# Side-chain swaps in a nanobody designed against ferrous iron transport protein A

The target is ferrous iron transport protein A, or possibly a single domain of it. The site combines a helix end and loop around Ala44 and Gly45, a loop carrying Gly60 and Pro61, and a largely helical stretch from Asp78 to Lys88 that mixes charged and nonpolar side chains.

Target sequence: MKVGENVSDGFVMELCGNRAAWQIELDGVESIDLEVVGNRIESAGYEVGIRNRLCWTFTGPCDLTLYPSGKLLVKTEDKDLAAEVAKKHVTEWAC

The binder is a 113-residue nanobody (VHH), numbered sequentially along the chain rather than by an antibody scheme.

Starting design: EVQLVESGGGVVQPGGSLRLSCVASRIARSGPWAAWYRQTPGNQRDWLATILSNGNEFYADSVKGRFTVSRDNAKNTVYLQMNSLRPEDTALYYCRDYKNDYWGQGTLVTVSS

All structures and outcomes here come from computational prediction and may differ from real binding. Each round is built on, and compared with, the best design so far, called the working design.

## 1. P32Y

P32Y is predicted to be unfavorable for binding the target. The binder's Pro32, in CDR1, rests against the target's Gly45. With the larger, more flexible tyrosine in its place, the model finds no reliable binding arrangement, so the loss cannot be traced to a particular contact. The swap is dropped.

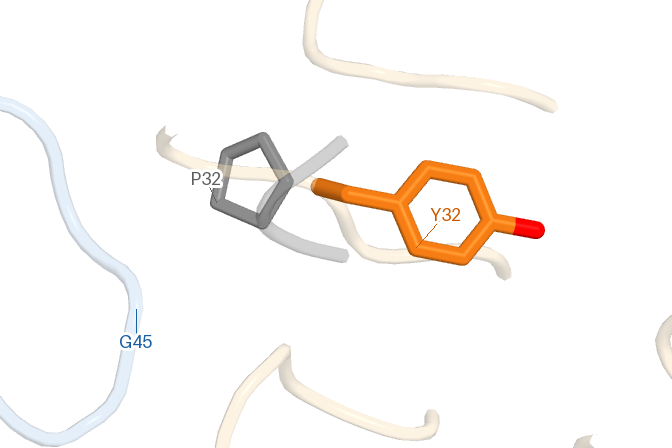
P32Y near the target's Gly45, with the old side chain in gray, the new one in orange and target residues in blue. Here and below, any dashes link polar atoms that lie close in one sampled model; only those that persist from model to model count as bonds in the text.

## 2. P32K + W33Y

With P32K + W33Y, the binder is expected to bind about as tightly as before. In CDR1, Lys32 trades proline's contact with the target's Gly45 for a salt bridge to Glu47, while Tyr33 covers the target's Gly60 and Pro61 as tryptophan did. The binder shifts: its Asn54 and Asn56 gain hydrogen bonds to the target backbone around Ser43 and Ala44, and its Leu52 leaves Ala44. Gains and losses may cancel. Neither swap is kept.

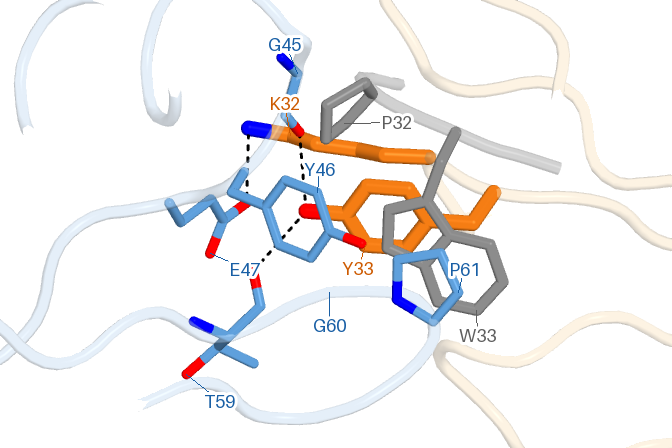
P32K + W33Y with the target's Gly45, Glu47, Gly60 and Pro61.

## 3. P32Y + F58L

The P32Y + F58L variant is predicted to bind more strongly than the working design. In CDR2, Phe58 lay across the target's Glu84, Val85 and Lys88, whereas the smaller Leu58 touches only Lys88. Tyr32 makes no lasting contact. The binder's Trp33 gains a hydrogen bond to the target's Gly45 backbone and contacts with Glu47 and Thr59, although its Trp47 loses a backbone hydrogen bond to Asp78 and its Leu52 leaves Ala44.

Because P32Y alone fared worse, the gain probably depends on F58L, alone or in combination. A smaller side chain may let the binder settle differently against the helix. Both swaps are carried forward.

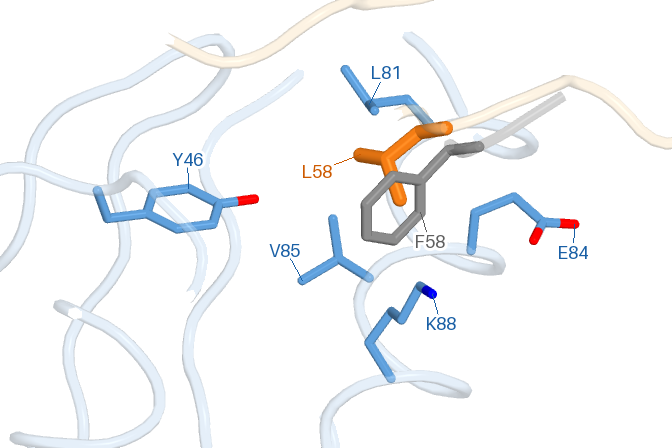
F58L with the target's Tyr46, Leu81, Glu84, Val85 and Lys88.

## 4. Y98F

Predicted affinity after Y98F stands about level with that of the working design. Either ring at this CDR3 position lies against the target's Pro61, suggesting that the hydroxyl adds little. The binder's Ser53 and Asn54 lose their contacts with the target's Gly45 at no evident net cost. Tyr98 stays.

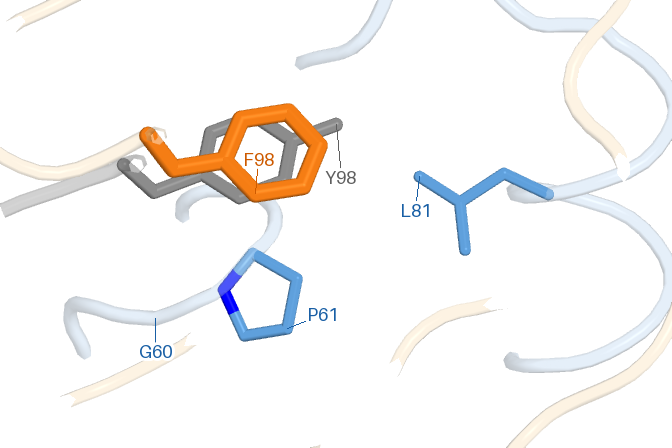
Y98F with the target's Gly60, Pro61 and Leu81.

## 5. R29A

For binding to the target, R29A is predicted to be beneficial. Neither arginine nor alanine at this CDR1 position holds a contact with the target, so the interface does not explain the gain. An effect on loop shape or overall charge is possible. Ala29 joins the working design.

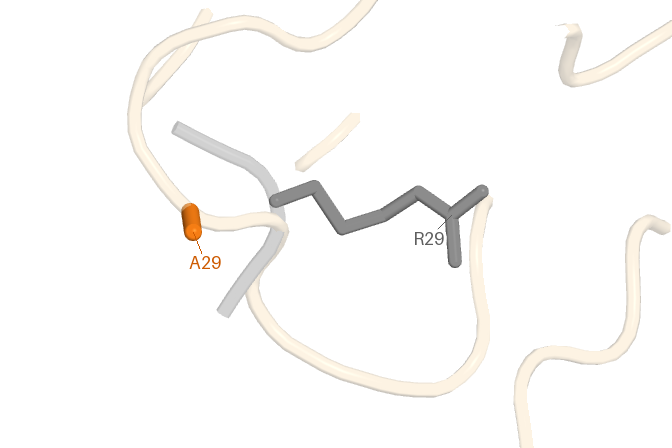
R29A, with no target residue close enough to be drawn.

## 6. A28I

A28I comes out as a loser for predicted binding. This CDR1 position stays clear of the target with either side chain, but the binder's Leu52 loses its contact with the target's Gly45. The bulkier isoleucine may act indirectly through the neighboring loops. Ala28 is retained.

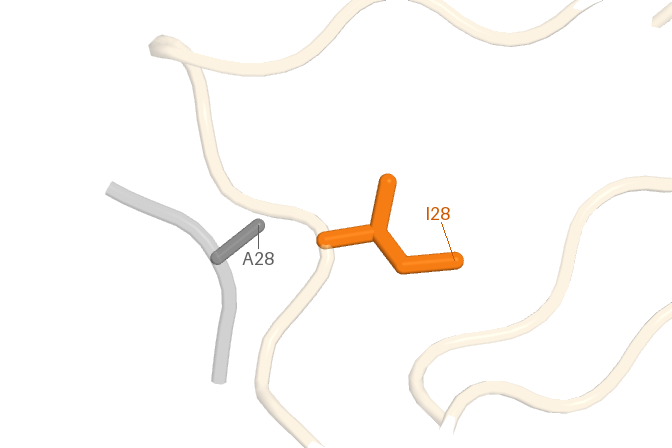
A28I, with no target residue near enough to appear.

## 7. L58I

L58I is predicted to be strongly unfavorable. The binder's Leu58 sits against the target's Lys88, which Ile58 only grazes, and its Leu52 loses contact with the target's Tyr46. Leucine and isoleucine are equal in size and similarly nonpolar, so shape is the likely cause: isoleucine branches nearer the backbone and may fit poorly against the lysine's hydrocarbon stem. Leu58 stays.

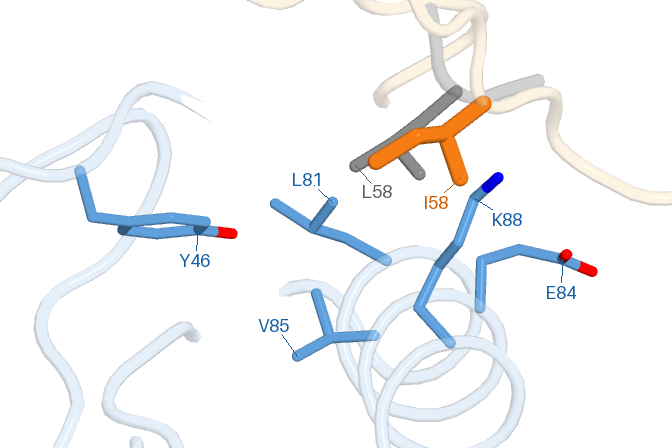
L58I with the target's Tyr46, Leu81, Glu84, Val85 and Lys88.

## 8. E57T

With E57T, the binder is expected to bind more tightly. Glu57 in CDR2 has no steady partner, and Thr57 just brushes the target's Lys88, which seems too little to account for the gain. Removing a negative charge may help near this partly acidic site, or threonine may suit the local backbone. Thr57 is carried forward.

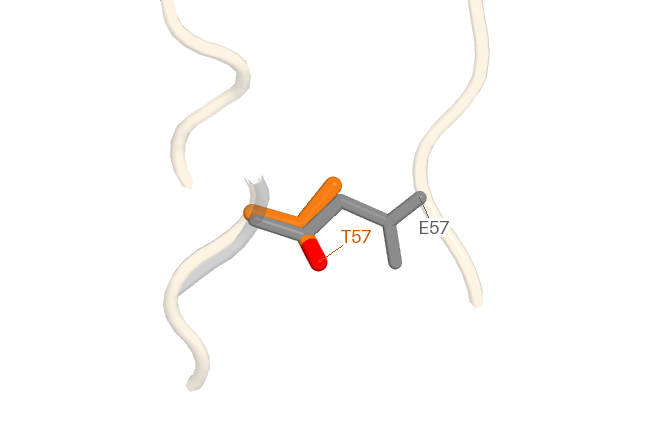
E57T, shown without target residues because none is close enough.

## 9. S53N + L58Q

The S53N + L58Q variant is predicted to bind far more weakly than the working design. In CDR2, Ser53 hydrogen bonds to the target's Gly45 backbone, while Asn53 hardly reaches that residue. The polar Gln58 replaces leucine's firm contact with the target's Lys88 with glancing ones to Tyr46, Leu81, Glu84, Val85 and Lys88.

The binder's Trp33 also loses its hold on Gly45, Glu47 and Thr59. Its Trp47 regains the backbone bond to Asp78 and its Tyr98 meets Gly60, evidently without compensating. The blame cannot be divided between the swaps, and both are dropped.

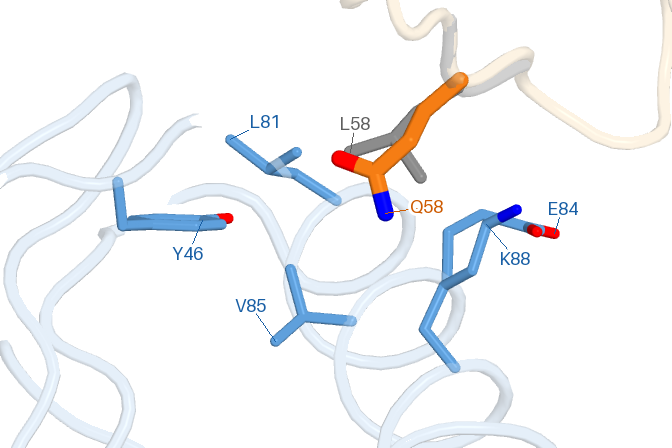
L58Q with the target's Tyr46, Leu81, Glu84, Val85 and Lys88.

## 10. D101G

Predicted affinity after D101G falls far below that of the working design. Neither residue at this CDR3 position makes a stable target contact. However, the binder's framework Tyr37 loses its hydrogen bond and packing with the target's Asp78, while its Trp47 gains a backbone bond there. Glycine may loosen CDR3 and disturb the adjacent framework face. Asp101 stays.

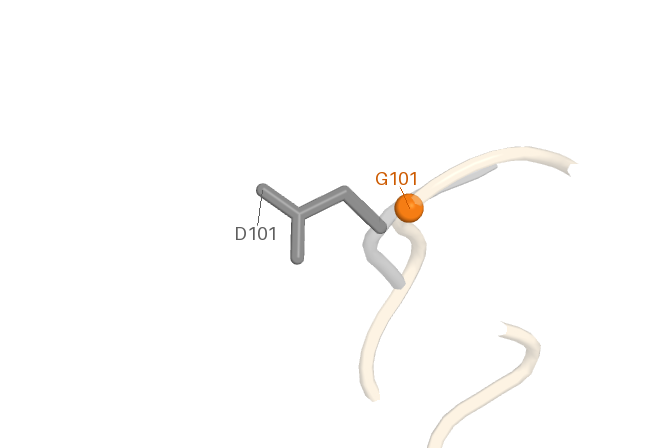
D101G, with no target residue close enough to be drawn.

## 11. L52N

For binding to the target, L52N is predicted to be very harmful. Leu52 in CDR2 lies against the nonpolar ring of the target's Pro61. With asparagine, no dependable complex is predicted. A polar amide is plausibly a poor match for that ring, though the uncertain structure cannot confirm it. Leu52 is retained.

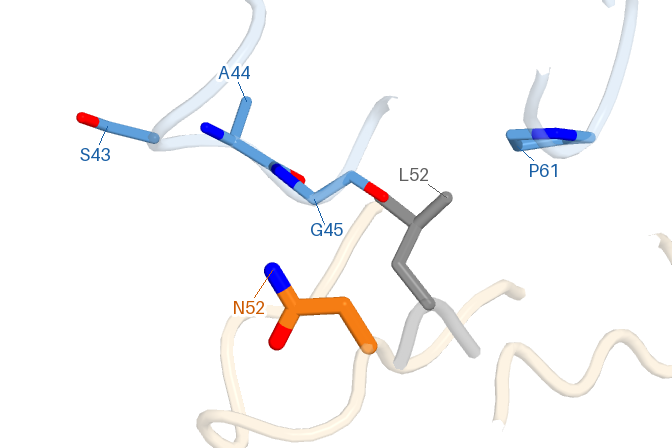
L52N with the target's Ser43, Ala44, Gly45 and Pro61.

## 12. A34M

A34M comes out as a winner for predicted binding. Neither side chain at this CDR1 position engages the target, so contacts offer no explanation. This position commonly points into a nanobody's core, where methionine could fill space and support the neighboring Trp33. Met34 enters the working design.

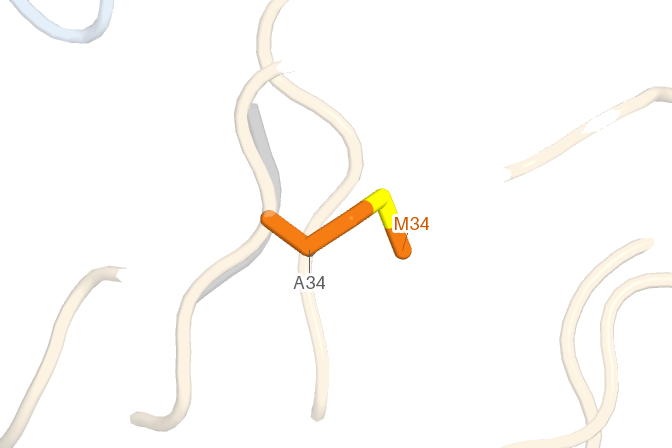
A34M, with no target residue near enough to appear.

## 13. A28I + S53I

A28I + S53I has essentially no predicted effect on binding. The binder's Ile28 remains off the interface. Its Ile53 cannot make serine's hydrogen bond to the target's Gly45 backbone but rests against that residue instead, so nonpolar contact may stand in for the bond. Neither swap is adopted.

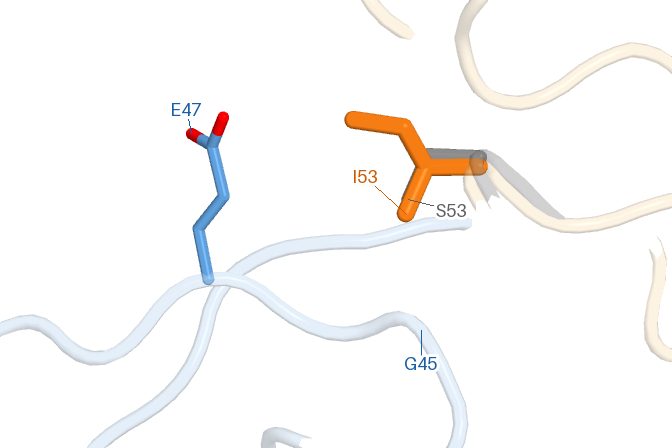
S53I with the target's Gly45 and Glu47.

## 14. S53I + D101G

With S53I + D101G, the binder is expected to bind less tightly. This time the binder's Ile53 gives up the bond to the target's Gly45 without packing there, and only skims Glu47. Gly101 has no steady target contact. D101G is the likelier cause, given its earlier result alone, but this round does not separate the swaps. Both are dropped.

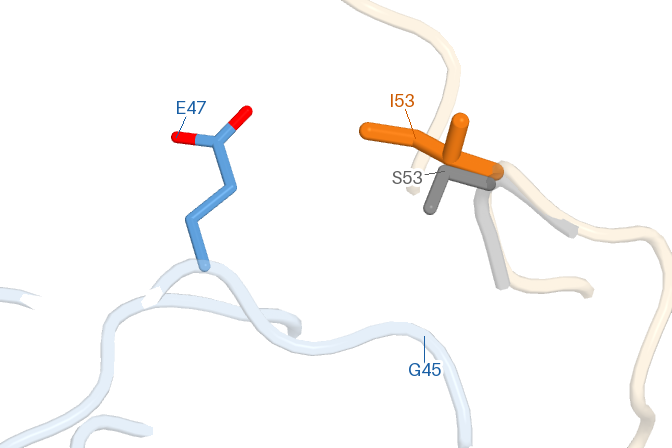
S53I beside the target's Gly45 and Glu47.

## 15. K99N

The K99N variant is predicted to bind far more weakly than the working design. Lys99 in CDR3 forms a salt bridge with the target's Glu47. The shorter, uncharged asparagine finds no lasting partner, and no other contact changes, which points to the lost charge pair as the cause. Lys99 stays.

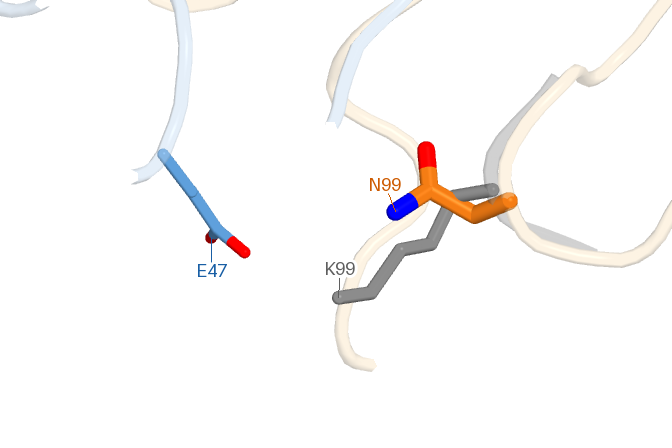
K99N with the target's Glu47.

## 16. A28I

Predicted affinity after A28I stands about level with that of the working design. The binder's position 28 again has no steady target contact. The penalty from round 6 does not recur now that Thr57 and Met34 are present, so the effect may depend on the surrounding sequence. Ala28 is kept.

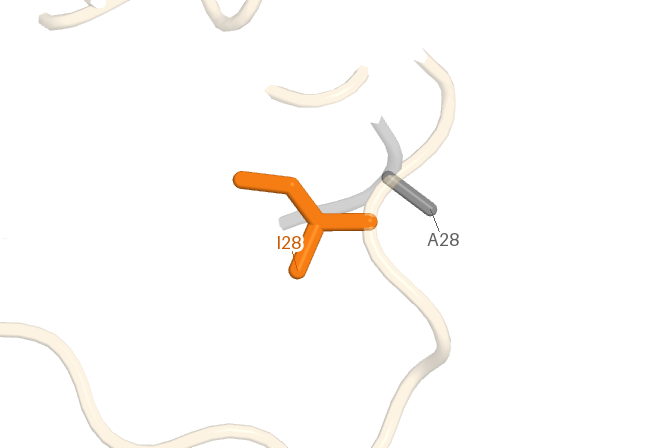
A28I, shown without target residues because none is close enough.

## 17. W33L + Y59E

For binding to the target, W33L + Y59E is predicted to be very harmful. The binder's Trp33 hydrogen bonds to the target's Gly45 backbone and spans Glu47, Thr59, Gly60 and Pro61. Leu33, smaller and lacking a side-chain donor, keeps only Gly60 and Pro61, and the binder's Ser53 also loses its bond to Gly45.

In CDR2, Glu59 grazes the target's Glu84 as tyrosine did, but brings a like charge to it. The lost tryptophan contacts are a plausible cause, although neither swap is tested alone. Both are dropped.

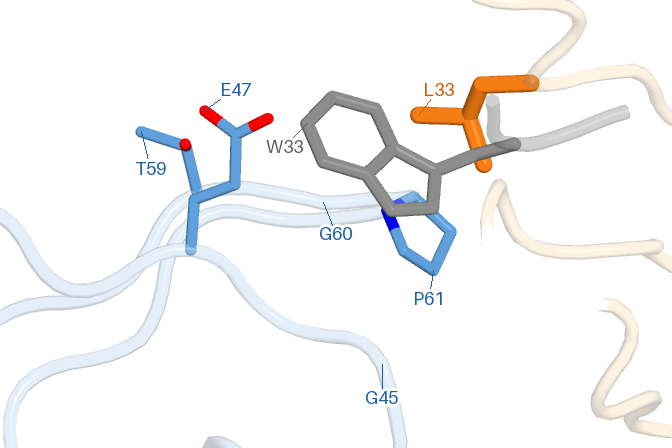
W33L with the target's Gly45, Glu47, Thr59, Gly60 and Pro61.

## Final design and target preferences

The best design is the one from round 12, carrying R29A + P32Y + A34M + E57T + F58L. It is predicted to bind far better than the starting design, with a confidently modelled interface.

Final design: EVQLVESGGGVVQPGGSLRLSCVASRIAASGYWMAWYRQTPGNQRDWLATILSNGNTLYADSVKGRFTVSRDNAKNTVYLQMNSLRPEDTALYYCRDYKNDYWGQGTLVTVSS

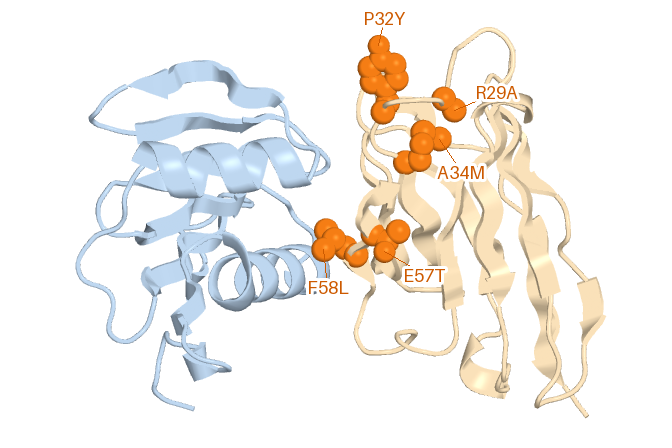
The whole final complex, with the target in pale blue, the binder in pale orange and side chains that differ from the start as orange spheres.

The predictions favor nonpolar cover for the target's Pro61, supplied by the binder's Trp33, Leu52 and Tyr98 with help from Thr50. Position 98 accepts phenylalanine as well. The exposed target backbone from Ser43 to Gly45 takes hydrogen bonds from the binder's Trp33, Ser53, Asn54 and Asn56, though the Ser53 bond appears replaceable. The target's Glu47 favors a positive partner, here Lys99.

Along the helical stretch, the predictions favor leucine at binder position 58 against the target's Lys88. The framework supplies the rest: Tyr37 bonds to the target's Asp78, Trp47 covers Asp78, Asp80, Leu81 and Glu84, and Asp61 and Lys64 pair with Lys87 and Glu84 respectively, each also lying near a like charge. These framework roles are not tested by swaps. Binder positions with little or no target contact matter too, with Ala29, Met34, Thr57 and Asp101 all preferred over the alternatives tried.

The predictions argue against asparagine at binder positions 52 and 99, isoleucine at 58 and glycine at 101. Glutamine at 58 and leucine at 33 are also best avoided, with the caveat that each is seen only alongside another swap.